# Fitting a nanobody to the helical face of a MerR regulator

An arginine, with a glutamate and several leucines nearby on the same helix, marks the site studied here. The target is a DNA-binding transcriptional regulator of the MerR family from Caulobacteraceae, and the binder is a nanobody. All structures and binding effects described here come from computation, not experiment.

Target sequence: MASCGPVHAVVSISRLAEITGVTPRALRHYEDVGLIRPLRSAAGVRLFTPDQCELASRIVLLRRCDLSLDEIRDVLAGAPSEDDRATRLRDVLERKAADLSRTLEVVNAALAGNSPVETQDRRQAA

Starting nanobody: EVQLVESGGGLVQPGGSLRLSCTTSTSLYMIDTIGWYRQAPGKQRELVASINLLWLKKYADSMKGRFTISRDNARNTVFLEMNNLTTEDTAVYYCNAQTQGAGGGAQDYWGQGTQVTVSS

A model of the two together, with the target as the first chain:
């Protein structure tokens, strides 16, 4: 059996962008705002360890769930265990799903020719 | 391409426990969802448990409380701990990995399976 690939192997920003489906510019932005911290080669080239690849992949998925970078930072803040982090994340995602469902109701009402304000008025207005 | 190798199957008595392992040829962060399915003779393949990249786990209703999925990213390995086994758990257990390809195409990869036999 071939060995599992080297778990400590590093990947380039171009390769990680390809894997995660975002641009290298997005990954550089996540570094600029402190969400990821790749290593640098002697020539200054970004090198992503497996841990940073995992972190970047999670950030990309959370962005696709419509979380802001600040919300992502809060979710990724330290927790005593993976189970505790998963519980926090589930709570955040459930709230986001509820928010998106309400937004979807407004969009659907508008498409059906109903007033989006009527949907909003059934609950406390902001 | 992702290669999956299962191990840990075997013969166990009712009430016993087994731990299955699935080792992947690629880092787990490149896999969106990884987990276990099983197929008993004459039955359709069914989900047992899965874990996604965001640490979220899913179990089939009949396995809740008895089976636990976990992962070890450093070893590219996913585990299924099976407790309180009954003869109805006898099946071939398959590791499955789901990836999202460039352009949005999903791909499934399957291992060869490992036999679990629960027999008195």
């Amino acid at each position: 059996m071939a060995s599992c690939g080297p778990v400590h192997a590093v990947v380039s920003i171009s390769r990680l962008a390809e894997i995660t489906g975002v641009t290298p510019r997005a990954l550089r932005h996540y570094e600029d705002v402190g969400l990821i911290r790749p290593l640098r080669s002697a020539a200054g080239v970004r090198l992503f360890t497996p841990d940073q690849c995992e972190l970047a992949s999670r950030i990309v998925l959370l962005r696709r769930c419509d979380l802001s970078l600040d919300e992502i930072r809060d979710v990724l803040a330290g927790a005593p265990s993976e189970d505790d982090r998963a519980t926090r994340l589930r709570d955040v995602l459930e709230r986001k799903a509820a928010d998106l469902s309400r937004t979807l109701e407004v969009v659907n009402a508008a498409l059906a020719g109903n007033s989006p304000v009527e949907t909003q008025d059934r609950r406390q207005a902001a | 391409e992702v290669q999956l190798v299962e191990s840990g199957g075997g013969l166990v008595q009712p009430g016993g426990s087994l731990r299955l392992s699935c080792t992947t040829s690629t880092s787990l962060y490149m896999i969106d969802t990884i987990g276990w399915y099983r197929q008993a003779p004459g039955k359709q393949r069914e989900l047992v448990a899965s874990i996604n990249l965001l640490w979220l786990k899913k179990y089939a209703d009949s396995m809740k409380g008895r089976f636990t999925i976990s992962r070890d990213n450093a070893r590219n390995t996913v585990f299924l701990e099976m407790n309180n086994l009954t003869t109805e758990d006898t099946a071939v257990y398959y590791c499955n990995a789901q990836t999202q390809g460039a352009g949005g195409g999903a791909q499934d990869y399957w291992g060869q399976g490992t036999q679990v036999t629960v027999s008195s």

Residues are numbered sequentially along each chain, without an antibody numbering scheme. At the start, the binder's CDR2 loop, from Leu53 to Leu56, lies against target Arg58 and its surroundings. In CDR1, Tyr29 rests on target Cys53 and Glu54, and Met30 on target Ile19. Each step makes one or more replacements in the template, the best design so far, and is judged against it.

## 1. Position 28

Phenylalanine in place of the binder's Leu28 is predicted to improve binding. The leucine, in CDR1, has no lasting contact with the target, whereas the ring just reaches target Glu54. So light a touch explains little of the gain. Phe28 enters the template.

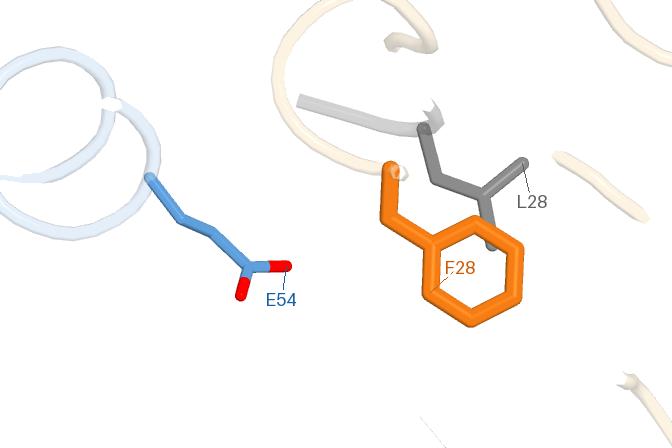
Phenylalanine in place of Leu28 near target Glu54, with the old side chain gray, the new one orange and the target's residues blue. Each close-up shows one of several predicted models, with close polar atoms joined by dashes; only those that persist from model to model count as bonds in the text.

## 2. Position 27

Arginine in place of Ser27 leaves predicted binding about the same. The serine grazes target Pro50, and the longer arginine rests against it, while binder Leu56 picks up target Leu89. Added contact evidently need not bring a benefit, and the template keeps Ser27.

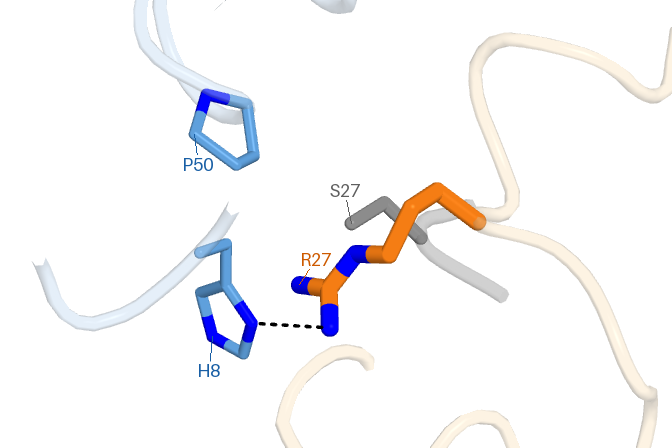
Arginine in place of Ser27, with target His8 and Pro50.

## 3. Position 54

Lysine in place of Leu54 is predicted to impair binding severely. This CDR2 leucine nestles against target Arg58, Leu61 and Leu62, but the variant cannot be placed reliably on the target. Lysine would bring a positive charge into a greasy patch beside an arginine, a likely reason for the loss. Leu54 stays.

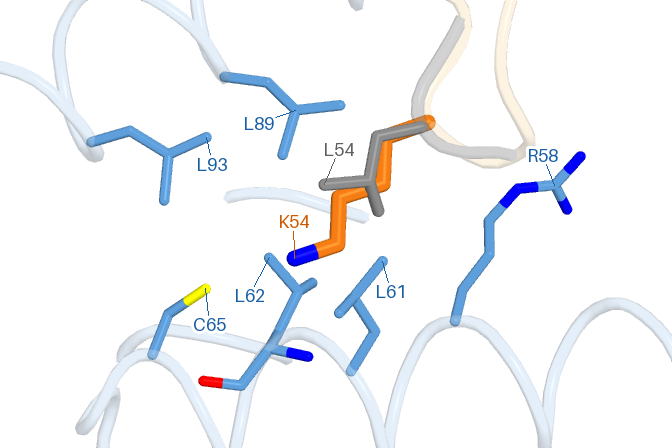
Lysine in place of Leu54, overlaid on the template's pose, among target residues including Arg58, Leu61, Leu62 and Leu89.

## 4. Positions 53 and 56

With glycine in place of Leu53 and aspartate in place of Leu56, the nanobody is a far poorer predicted binder. In the template, Leu53 covers target Ser57 and Arg58, its backbone hydrogen-bonding to the arginine, and Leu56 lies on target Ala86 and Arg90. The variant has no convincing binding mode. Lost nonpolar surface is a plausible cause, though the blame cannot be divided. Both leucines remain.

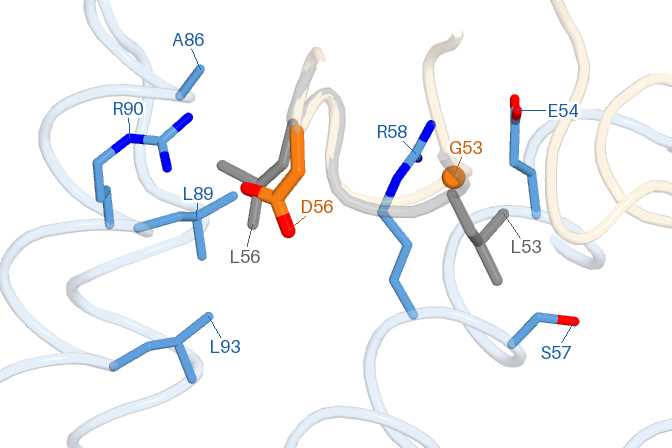
Glycine in place of Leu53 and aspartate in place of Leu56, overlaid on the template's pose near target Ser57, Arg58, Ala86 and Arg90.

## 5. Positions 30 and 55

Tyrosine in place of Met30, together with glutamine in place of Trp55, is predicted to diminish binding sharply. Met30 touches target Ile19, and the tryptophan spreads across target Arg58, Leu76, Glu82, Arg85 and Leu89. No dependable pose emerges for the variant. Glutamine may supply too little surface, or tyrosine may fit badly at Ile19. Neither is kept.

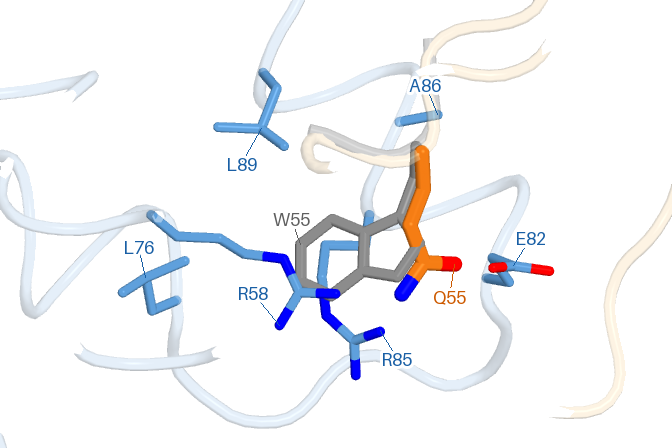
Glutamine in place of Trp55, overlaid on the template's pose near target Arg58, Glu82, Arg85 and Leu89.

## 6. Positions 30 and 55

Glutamate in place of Met30 and histidine in place of Trp55 give a design predicted to bind more tightly. Glu30 preserves the contact with target Ile19 and adds a salt bridge to target Arg15. His55 covers less than tryptophan did, but stays against target Glu82 and hydrogen-bonds to Arg58. In CDR3, binder Gln100 gains a hydrogen bond to target Ser57. The new polar pairings may outweigh the lost packing, although this step cannot apportion the credit. Both replacements join the template.

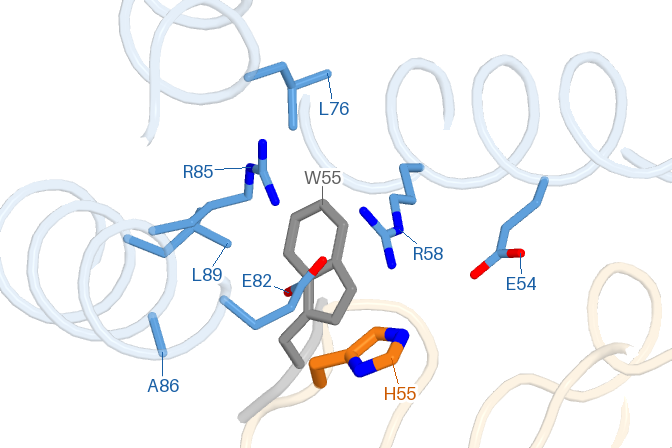
Histidine in place of Trp55, with target residues including Arg58, Glu82, Arg85 and Leu89.

## 7. Position 30

For glycine in place of Glu30, the predicted effect is negative. The salt bridge to target Arg15 disappears, and Ile19 is only brushed. Binder Tyr29 also lets go of target Pro50, and Gln100 of target Ser57. This single replacement shows that the glutamate side chain contributes, perhaps by steadying the wider interface too. Glu30 is retained.

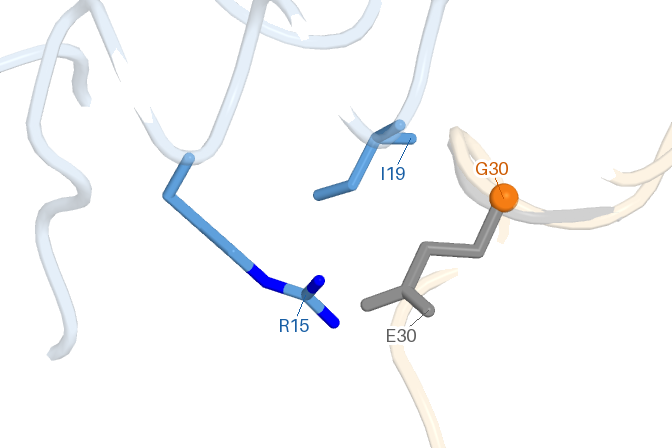
Glycine in place of Glu30, with target Arg15 and Ile19.

## 8. Position 53

Glutamate in place of Leu53 is predicted to weaken binding greatly. The leucine now lies against target Ser57, Arg58 and Leu61, and without it the pose becomes uncertain. An acid might seem a natural partner for Arg58, but an arginine also offers a hydrocarbon stem, which leucine probably suits better. The template is unchanged.

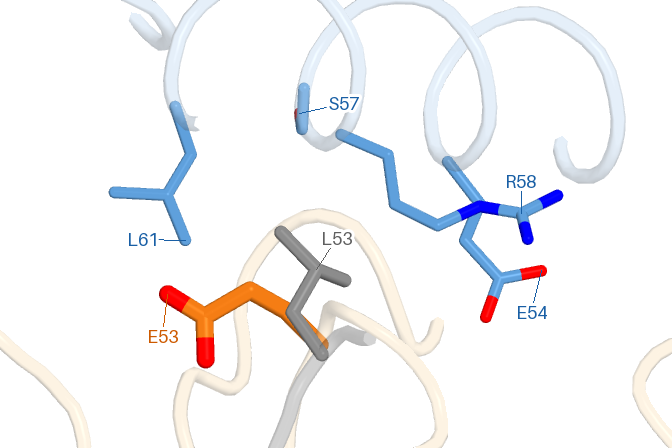
Glutamate in place of Leu53, with target Glu54, Ser57, Arg58 and Leu61.

## 9. Position 29

Threonine in place of Tyr29 makes a much poorer predicted binder. The tyrosine spans target Pro50, Cys53 and Glu54, while its backbone hydrogen-bonds to target Ser57. The variant finds no trustworthy position, presumably because a short, branched side chain cannot cover the same surface. Tyr29 stays.

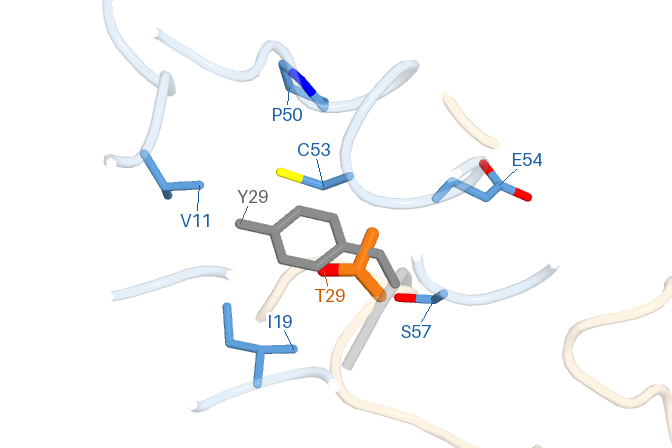
Threonine in place of Tyr29, with target residues including Pro50, Cys53, Glu54 and Ser57.

## 10. Positions 30 and 55

With serine in place of Glu30 and tryptophan in place of His55, the nanobody is predicted to bind far more weakly. Tryptophan recovers its broad packing on target Arg58, Glu82, Arg85 and Leu89, but the histidine's hydrogen bond is gone. Serine loses the salt bridge to target Arg15 and scarcely reaches Ile19. The pose shifts, parting binder Tyr29 from target Pro50 and Gln100 from Ser57. Earlier templates tolerate Trp55, so the fault may lie with serine or with the combination. Both replacements are dropped.

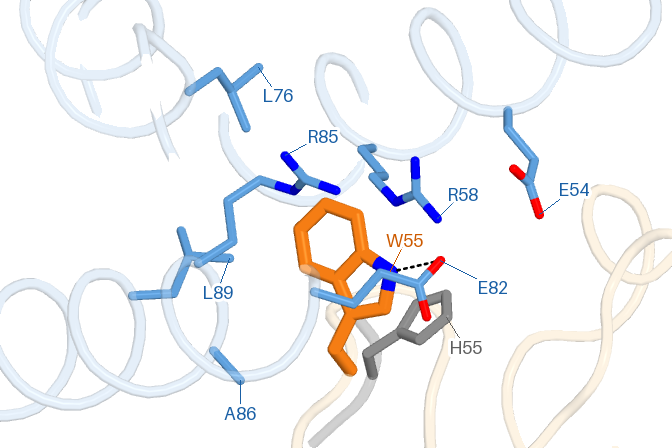
Tryptophan in place of His55, with target residues including Arg58, Glu82, Arg85 and Leu89.

## 11. Position 53

Aspartate in place of Leu53 has a strongly negative predicted effect. The leucine's fit against target Ser57, Arg58 and Leu61 gives way to an unresolved binding mode. Both acids thus fare badly here, suggesting that nonpolar packing matters more than an opposite charge near Arg58. Leu53 remains.

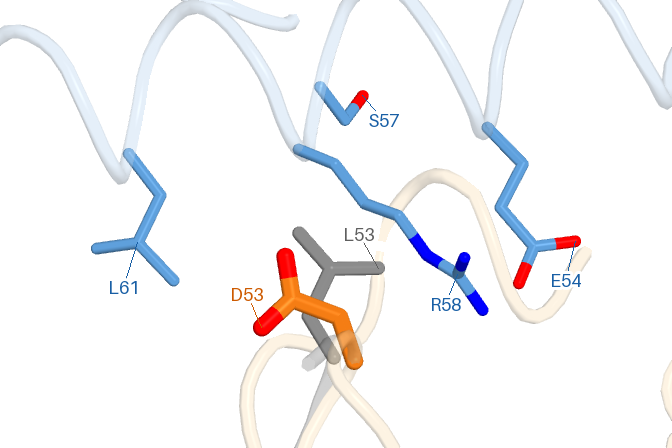
Aspartate in place of Leu53, overlaid on the template's pose beside target Glu54, Ser57, Arg58 and Leu61.

## 12. Positions 29 and 54

Histidine in place of Tyr29, combined with methionine in place of Leu54, is predicted to impair binding heavily. The template's tyrosine covers target Pro50, Cys53 and Glu54, and its leucine meets target Arg58, Leu61, Leu62 and Leu89. The variant yields no credible complex. Histidine is still aromatic and methionine still nonpolar, so size and shape may matter at one position or both. Neither is adopted.

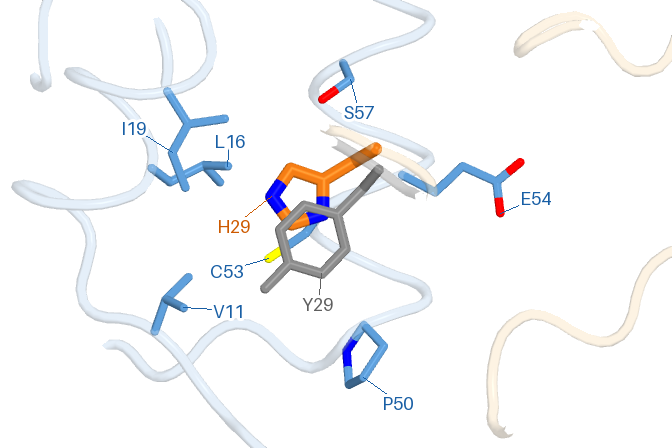
Histidine in place of Tyr29, with target residues including Pro50, Cys53, Glu54 and Ser57.

## 13. Positions 30 and 55

Methionine in place of Glu30 and glycine in place of His55 are together predicted to diminish binding. Methionine keeps no stable hold on target Arg15 or Ile19, and glycine only skims target Arg58, giving up the hydrogen bond and the Glu82 contact. Binder Leu56 gains target Leu89, but the Tyr29 contact with target Pro50 and the Gln100 bond to Ser57 are lost, as in the other variants that remove Glu30. The template stands.

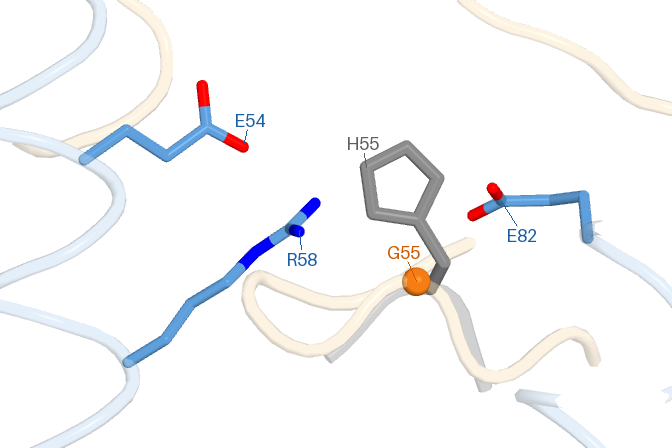
Glycine in place of His55, with target Glu54, Arg58 and Glu82.

## 14. Positions 106 and 108

Glycine in place of Ala106 and serine in place of Asp108 are predicted to boost binding. Neither CDR3 position holds a contact with the target, before or after. Elsewhere, binder Phe28 settles onto target Glu54, and the backbone of binder Gly101 hydrogen-bonds to target Arg64. The effect appears indirect, perhaps through the loop's conformation, and cannot be assigned to either replacement. Both are carried forward.

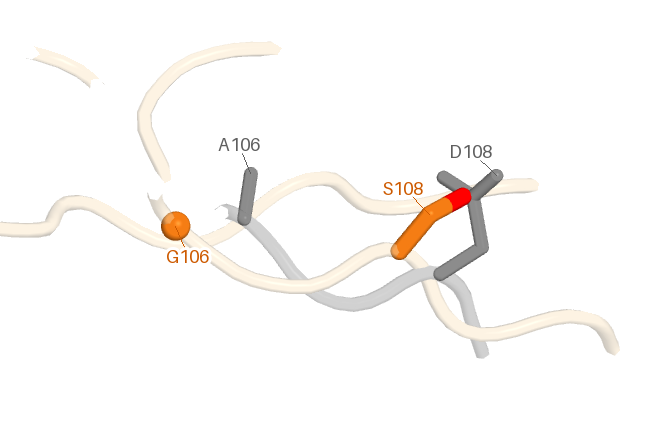
Glycine in place of Ala106 and serine in place of Asp108, with no target residue near enough to draw.

## 15. Position 100

Isoleucine in place of Gln100 gives a better predicted binder. The glutamine's hydrogen bond to target Ser57 is exchanged for packing against target Thr20, Ser57 and Leu61, with a backbone hydrogen bond to Arg64. Binder Asp32 and Leu53 also close onto target Leu61, and Leu56 onto Leu89. A branched nonpolar side chain seems to suit this partly hydrophobic surface better than an amide. Ile100 is kept.

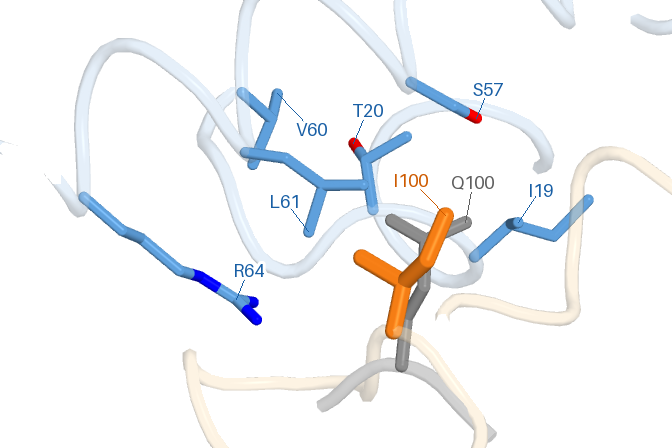
Isoleucine in place of Gln100, with target residues including Thr20, Ser57, Leu61 and Arg64.

## What the target wants from a binder

The best design overall comes from step 15 and carries Phe28, Glu30, His55, Ile100, Gly106 and Ser108. It has a confidently modelled interface and is predicted to bind far more tightly than the starting nanobody.

Final nanobody: EVQLVESGGGLVQPGGSLRLSCTTSTSFYEIDTIGWYRQAPGKQRELVASINLLHLKKYADSMKGRFTISRDNARNTVFLEMNNLTTEDTAVYYCNAQTIGAGGGGQSYWGQGTQVTVSS

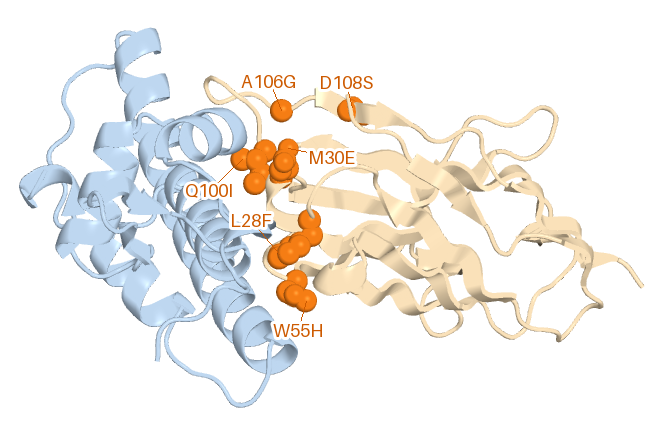
The final complex, with the target pale blue, the binder pale orange and the side chains that differ from the start as orange spheres.

The predictions favor a nonpolar center, with binder Leu53, Leu54 and Ile100 gathered around target Ser57, Arg58 and Leu61. Beside it they favor the broad ring of binder Tyr29 over target Pro50, Cys53 and Glu54, and Phe28 next to Glu54. A useful charge sits at binder position 30, where glutamate pairs with target Arg15 while touching Ile19.

Binder Leu56 on target Ala86, Leu89 and Arg90, and His55 on target Glu82, extend the interface, although neither position is tested alone and the histidine's hydrogen bond to Arg58 is absent from the final model. Gly106 and Ser108 are favored as a pair without touching the target.

The predictions argue against acids at binder position 53, lysine at 54, shrinking Tyr29 and giving up Glu30. A target arginine is not always an invitation for an acid: here Arg15 takes one, while Arg58 is better met with leucines.